Substitutions in an antibody Fv against an ABM domain-containing protein from Venturiales

Target, possibly a single domain of the full protein: MAETEAVTLIAILSPKPGKKERVIELMKKIVDGVIANEMGALQYEMFEDINTQEICFVEKYADGAAQKLHENTAYFTESIGALVKEDLLSKDYELRFLKTTAGFHVRS

Starting Fv: VH: QVQLQQSGPELVKPGASVKISCKASGYTFNNSYINWVKQRPGQGLEWIGRIWPGYGSANYSEKFKGKATLTADKSSSTAYMHLSSLTSVDSAVYFCARPKGGWGVFGPLHYWGQGTSVTVSS VL: DILLTQSPAILSVSPGERVSLSCRASQSTDGFVHWYQQRTNGSPRPLIKYASQLLSGIPSRFSGSGSGTDFTLNINSVESEDIADYFCQQSYQAPLTFGAGTKLELK

This is the structural model for those sequences.
Amino acid sequence: MAETEAVTLIAILSPKPGKKERVIELMKKIVDGVIANEMGALQYEMFEDINTQEICFVEKYADGAAQKLHENTAYFTESIGALVKEDLLSKDYELRFLKTTAGFHVRS
Amino acid sequence: QVQLQQSGPELVKPGASVKISCKASGYTFNNSYINWVKQRPGQGLEWIGRIWPGYGSANYSEKFKGKATLTADKSSSTAYMHLSSLTSVDSAVYFCARPKGGWGVFGPLHYWGQGTSVTVSS
Amino acid sequence: DILLTQSPAILSVSPGERVSLSCRASQSTDGFVHWYQQRTNGSPRPLIKYASQLLSGIPSRFSGSGSGTDFTLNINSVESEDIADYFCQQSYQAPLTFGAGTKLELK
């Protein structure tokens, strides 16, 4: 995918038993940072899978540079660092990079 | 079973260039950093940089900017490192390595290639 | 850049002894320090992540400790298979940096 094209991805985090709220706490710090500072983040939503208790993100960036900027922010580094250091996940998180093939985002 | 298979040894003359390959298998190539590390004989390990193959974006140690260029070919699941204008200080074993999982910025380098020896001789 | 200083450079011990290898960082790493073993002609193998977390498949005689700038790798009872170089590495900030290593020898 070219760096000048929009980037759409899904991230899936799988908290260990009893660690879900701590994962959410850390991820909320990132969400707050994105809201405040990242004009190139066009969508950044945190969801909870109602069956598996997994935490899912839907993310869209204006281009590859915006996505790279996101990964280099202090609040990203600090919260992801804590998540990994505290060993909060039962398995490695997953990233799926996506290309829109059909459908719409918001019905007007 | 994650594997990183590197290209064979290189013997080259000063001023030449070399391109080292690192073929990945056993995981989704596009979703993990590939790091490159230099080890000279009797010396420690030096981090060269890393590439995210999904977008081809790379970060380099300042020491290796202009020396190393990192690329990735998603269709063959292969990362490459190009070293230019070789001199004797570039003689070393070069490793590709990746962390476990997608968060590898902060984790250890869990999976390592076997290393590629580059010898620069006049 | 974060400098990692390892000591001693060479450590000679008898089988069954406890050893401690030191790694000191030039600034705080928030515990993002990892330990590796490298046997002659081999690739590095991680042993300990995040200062103290033992990796799967690594013998329990290995342990890590430390915080701030001072980190230690312990081998409770050295075995002949432990003859190798041991490196610390920080992942707190780019560029990633490694210590110069400690060579472990048996008498």

Numbering is sequential along each chain rather than by an antibody scheme. Binder residues are marked HC (heavy chain) or LC (light chain), and unmarked residues belong to the target. All structures were predicted, and every outcome came from comparing those modelled interfaces, with nothing measured.

In the starting model, HC N31, HC W52 and HC Y55 covered the target strand residues V7, L95 and F97, while HC Y33 and HC N59 hydrogen-bonded to the helical residues E71 and K68. CDR-H3 reached L13, Y93 and the helix carrying T77, I80 and G81. The light chain gathered farther along that helix, around V84 and K85.

The first candidate combined HC G102->F and HC F106->Y and ranked lower than the starting design. The glycine had hydrogen-bonded to Y93 through its backbone, and HC F106 had rested against T77, I80 and G81. The variant could not be placed reliably on the target, so its contacts offered no explanation.

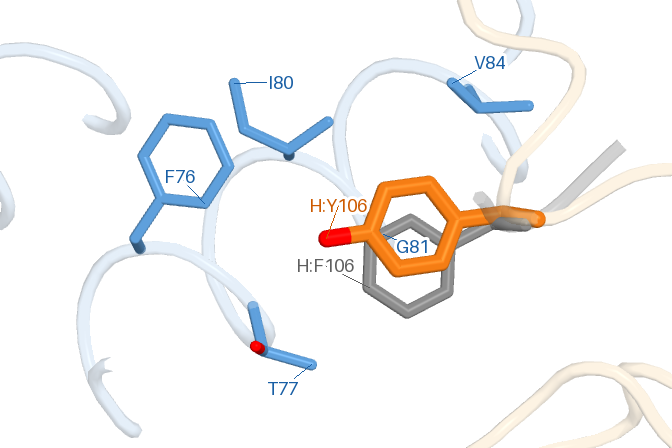
HC F106->Y near T77, I80 and G81, with the old side chain gray, the new one orange and target residues blue. Dashes in these pictures mark polar contacts in a single prediction; the text counts only contacts that most of the models share.

HC S57->G with LC D30->E left predicted binding about the same, and the starting design was kept. HC S57 had only grazed K68, so glycine gave up little. LC E30 preserved the backbone hydrogen bond to K85 but lost the aspartate's salt bridge and brought its negative charge near E78. That looked unfavorable, yet the pair showed no net cost.

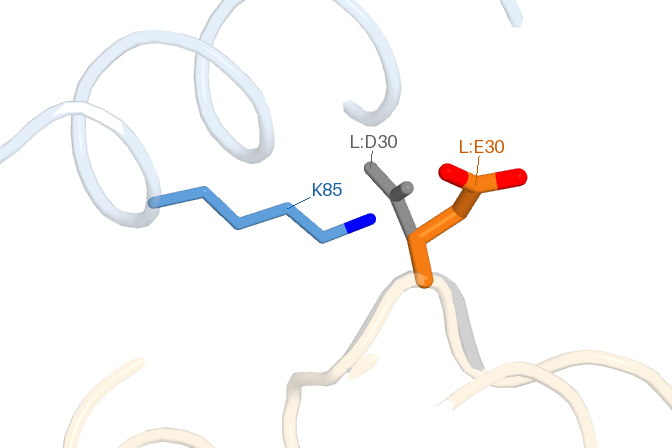
LC D30->E beside K85, with the old binder superimposed on the new pose.

Together, HC G102->L, HC W103->Y and LC D30->Y gave a predicted loss. The original residues had supplied a backbone bond to Y93, a large ring against L13, I80 and Y93, and a salt bridge to K85. With no dependable model of the new complex, the loss could not be traced to any one substitution.

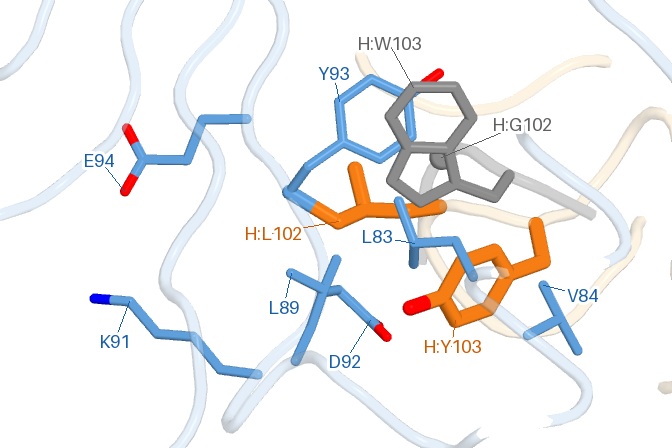
HC W103->Y and HC G102->L near V84, D92 and Y93.

HC G54->R, HC G102->H and HC F106->K produced a predicted gain, and all three were carried forward. HC R54 lay against F97, where glycine had made no lasting contact, and the HC H102 ring met Y93. HC K106 retained only T77 of the phenylalanine's partners, and HC Y33 lost its bond to E71. New contact with two target aromatics may have outweighed those losses, though no substitution was tested alone.

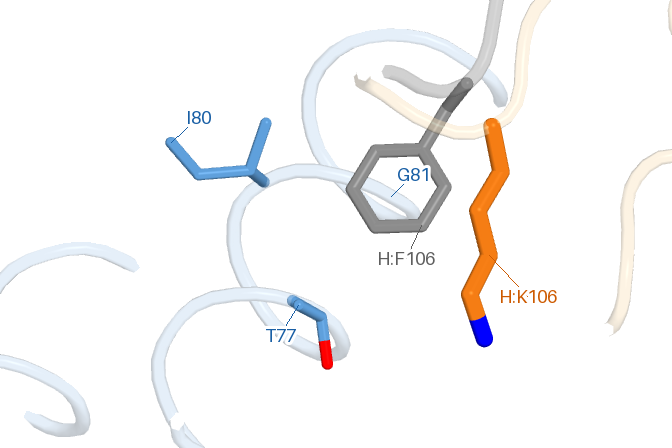
HC F106->K beside T77, I80 and G81.

LC L55->V ranked higher and became part of the best design so far. Neither leucine nor valine at this CDR-L2 position made steady contact with the target. The contacts therefore did not explain the gain, although an indirect effect on the loop was possible.

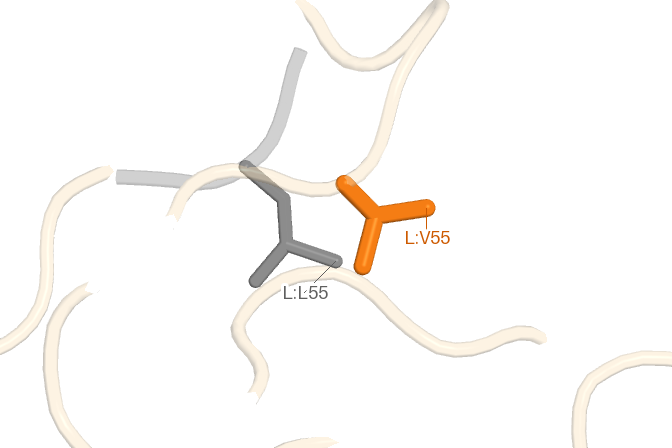
LC L55->V, with no target residue close enough to be drawn.

For HC Y55->H, HC S57->T and HC K100->N, the predicted effect was strongly negative. In the best design so far, HC Y55 sat against E3 and G64 and hydrogen-bonded to Q67, HC S57 bonded to K68, and HC K100 only brushed D92. The shorter histidine might not have spanned the tyrosine's contacts, but the variant's placement was too uncertain to check.

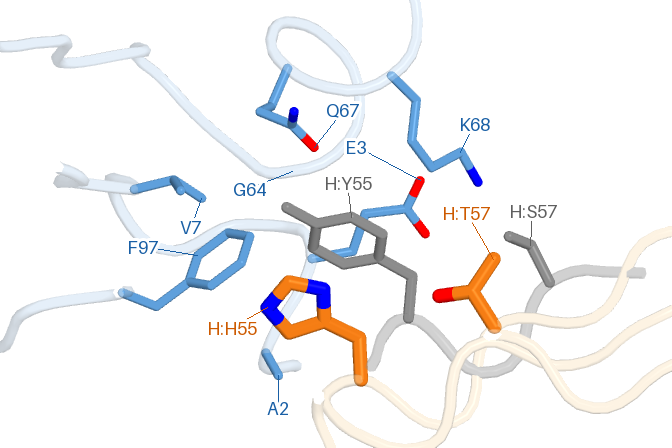
HC Y55->H and HC S57->T near E3, G64, Q67 and K68.

A candidate carrying LC D30->Y, LC F32->L and LC Y50->K ranked far lower. It removed the salt bridge to K85 and the rings lying against G81, V84 and K85, and no trustworthy binding arrangement emerged. Taking away an acid and adding a lysine beside a target lysine plausibly made a poor charge match.

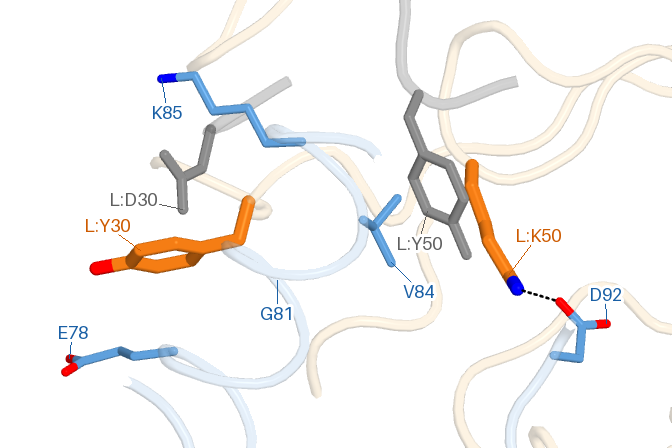
LC D30->Y and LC Y50->K near G81, V84 and K85.

On its own, LC Q53->S was predicted to weaken binding greatly. The glutamine had hydrogen-bonded to the backbone of K85 and leaned on D87. Serine is also polar but much shorter, which suggested that reach mattered here, although the variant could not be positioned with confidence.

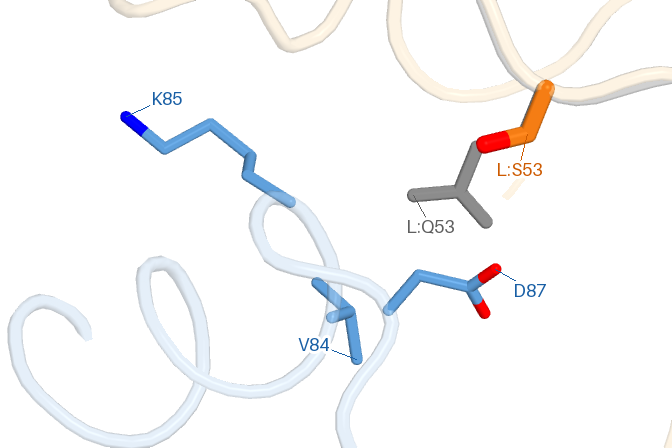
LC Q53->S near V84, K85 and D87, with the variant superimposed on the earlier design's pose.

The predicted effect of HC S57->D with HC K100->S was positive, and both were kept. HC D57 turned a hydrogen bond with K68 into a salt bridge, while HC S100 stayed as marginal to D92 as the lysine had been. Elsewhere, HC W103 gained contact with E71, while HC Y55 left E3, HC K106 left T77, and HC H102 lost a backbone bond to Y93. The new charge pair was a plausible reason for the gain, but it was not isolated.

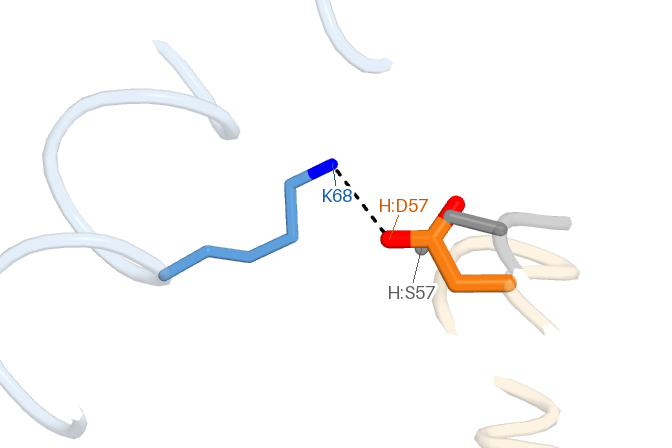
HC S57->D beside K68.

HC N31->I and LC D30->Q brought a large predicted loss. The asparagine had bonded to the backbone of L95 and touched F97, whereas isoleucine, whose side chain cannot hydrogen-bond, held no stable contact. LC Q30 kept the backbone bond to K85 but lacked the charge for a salt bridge. The binder also shifted, and LC Q53 left D87, suggesting that one or both polar links had helped hold its position.

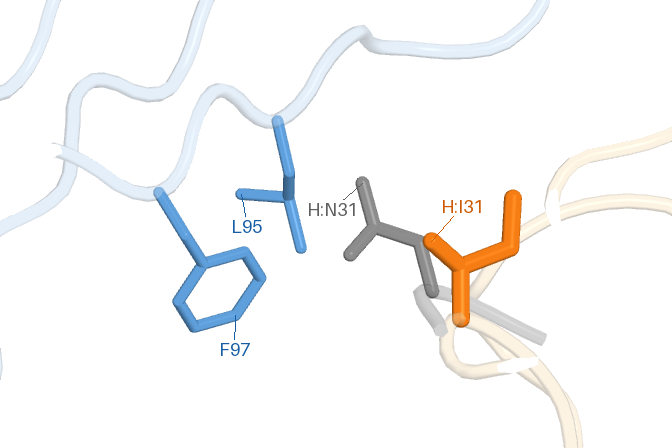
HC N31->I beside L95 and F97.

LC Y50->W ranked lower than the best design so far. Both rings rested on V84, so the larger one found no additional partner. The contacts did not show why it fared worse.

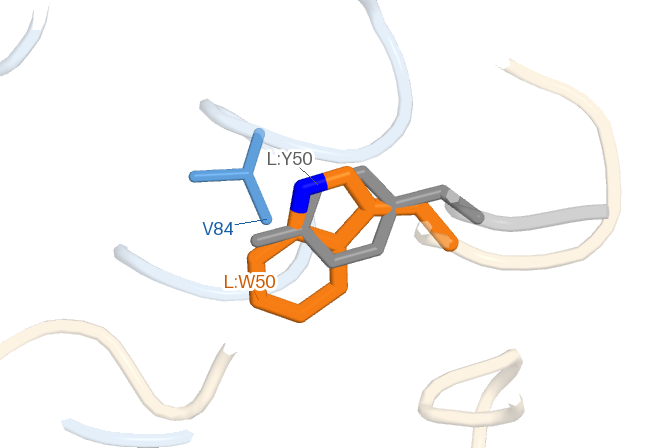
LC Y50->W beside V84.

Combining HC Y55->D, HC S100->R and LC Y50->L was predicted to weaken binding sharply. HC Y55 had covered G64 and K68 and bonded to Q67, LC Y50 had covered V84, and HC S100 had scarcely reached D92. Losing two interface rings was a reasonable suspect, but the new complex was too uncertain to interpret.

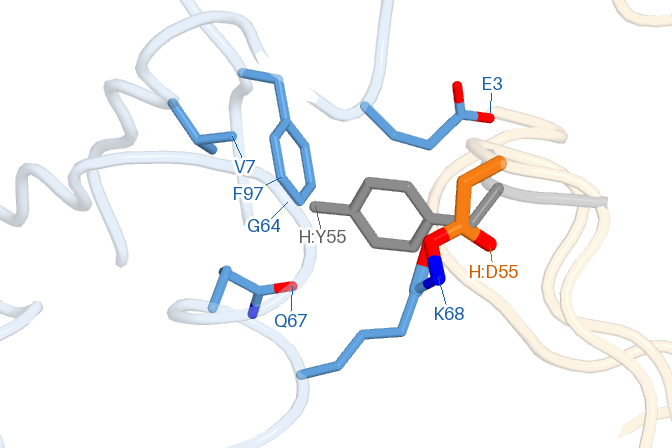
HC Y55->D near G64, Q67 and K68.

With HC H102->N and LC Y50->I, the design ranked far lower. The histidine had by then settled among E71, Y93 and L95, with a hydrogen bond to E71, while asparagine only skimmed V84, D92 and Y93. LC I50 kept V84 and added K85, and HC G101 gained a backbone bond to D92. The lost histidine contacts were the most visible damage, though removing the tyrosine ring may also have counted.

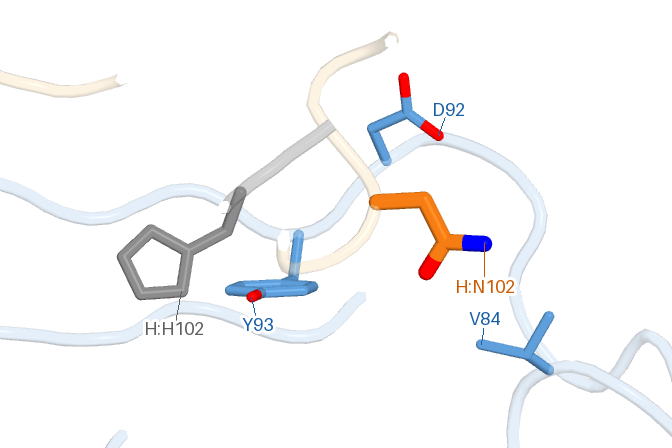
HC H102->N near V84, D92 and Y93, with the old binder superimposed on the new pose.

HC P108->Y gave a predicted gain and was carried forward. Neither residue engaged the target consistently, and HC W103 lost its contact with E71, so the contacts left the result unexplained. Proline restricts the backbone, and replacing it may have let CDR-H3 settle differently.

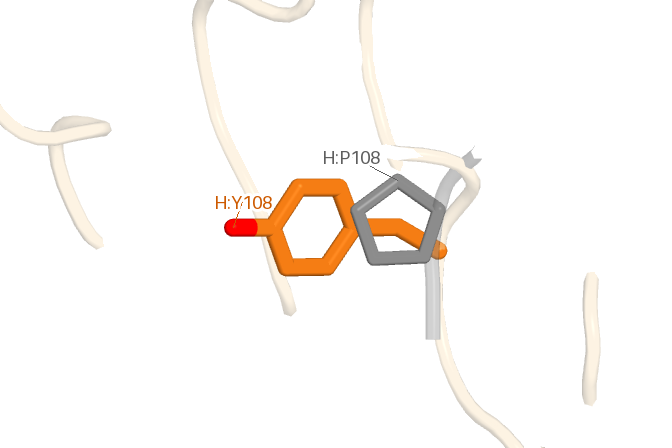
HC P108->Y, with no target residue near enough to appear.

HC W103->A with HC G107->L was predicted to strengthen binding, and both joined the best design so far. Alanine gave up most of the tryptophan's contact with I80 and Y93, while leucine reached V84, which glycine had not. HC H102 traded its E71 contacts for a hydrogen bond to the backbone of Y93, and HC Y55 regained E3. Moving hydrophobic bulk along the loop may have improved its fit against the helix.

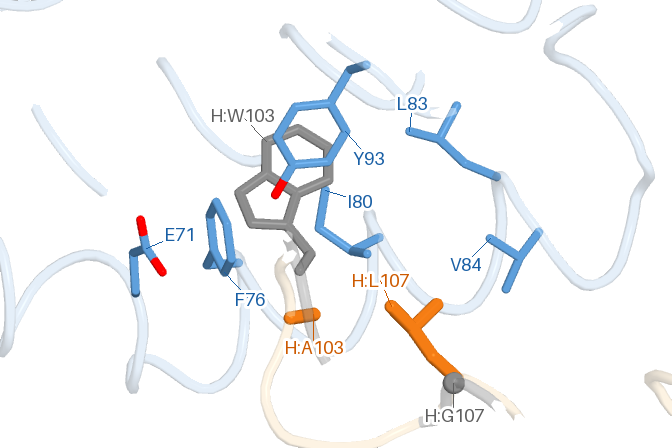
HC W103->A and HC G107->L near I80, V84 and Y93.

HC N31->F, HC Y55->F and HC K106->Y had a strongly negative predicted effect. HC F31 lay against L95 and F97 without the bond to the L95 backbone, and HC F55 kept its neighbors but, lacking a hydroxyl, lost the bond to Q67. HC Y106 touched T77 as well as G81. HC H102 also lost its bond to Y93, and LC Y50 left K85. Aromatic contact apparently did not make up for the missing hydrogen bonds.

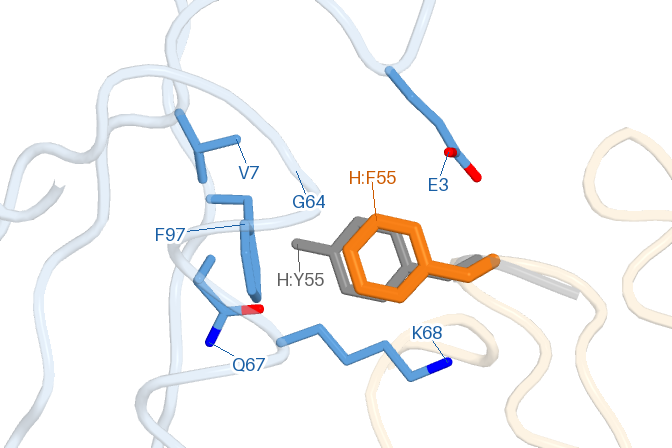
HC Y55->F near E3, G64, Q67 and K68.

A candidate with HC D57->T, HC H102->W and LC Y50->I showed a large predicted loss. Neutral threonine gave up the K68 salt bridge, and tryptophan added contact with F76 but lost the bond to the Y93 backbone. LC I50 still touched V84 and K85, yet nearby LC Q53 lost D87 and a bond to the V84 backbone. HC K106 gained a bond to the T77 backbone, which seemed too little to offset the lost polar links.

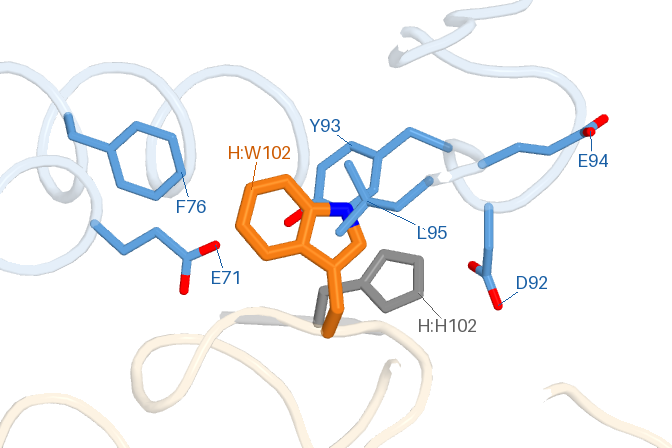
HC H102->W near F76, Y93 and L95.

The best design overall carried HC G54->R, HC S57->D, HC K100->S, HC G102->H, HC W103->A, HC F106->K, HC G107->L, HC P108->Y and LC L55->V. It ranked far higher than the start, and its interface was predicted with confidence.

Final Fv: VH: QVQLQQSGPELVKPGASVKISCKASGYTFNNSYINWVKQRPGQGLEWIGRIWPRYGDANYSEKFKGKATLTADKSSSTAYMHLSSLTSVDSAVYFCARPSGHAGVKLYLHYWGQGTSVTVSS VL: DILLTQSPAILSVSPGERVSLSCRASQSTDGFVHWYQQRTNGSPRPLIKYASQLVSGIPSRFSGSGSGTDFTLNINSVESEDIADYFCQQSYQAPLTFGAGTKLELK

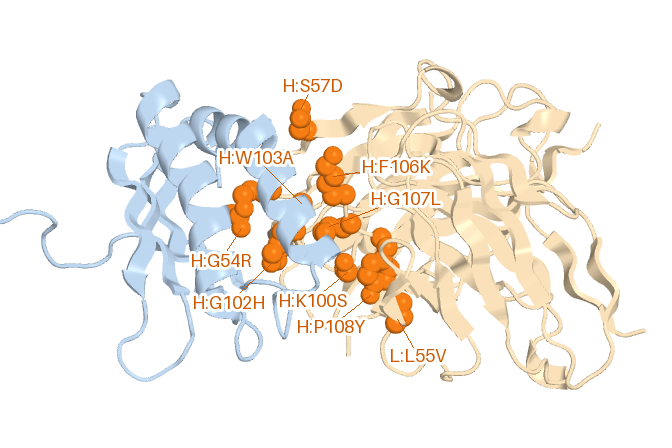
The whole final complex, with the target pale blue, the binder pale orange and side chains that differ from the start as orange spheres.

Around V84 and K85, the predictions favored keeping the original light-chain contacts: an aspartate at LC 30 to pair with K85, a ring at LC 32, a tyrosine at LC 50, and a glutamine at LC 53 long enough to reach the target backbone. Single substitutions supported only the last two, and glutamate at LC 30 was tolerated in one pairing.

On the heavy chain, they favored side chains that combined close contact with a polar link: HC N31 to the L95 backbone, HC Y55 to Q67, an acidic HC D57 to K68, and HC H102 to Y93. HC R54 against F97, HC V105 and HC K106 along the helix, and a hydrophobic HC L107 against V84, paired with a small HC A103, extended the modelled interface. These preferences rested on grouped substitutions or on contacts alone. LC V55 and HC Y108 each gave a predicted gain without steady target contact.

The predictions argued against shortening LC Q53 or enlarging LC Y50 to tryptophan. They also disfavored combinations that removed the interface tyrosines, neutralized the acids facing K68 and K85, or exchanged hydrogen-bonding side chains for purely hydrophobic ones.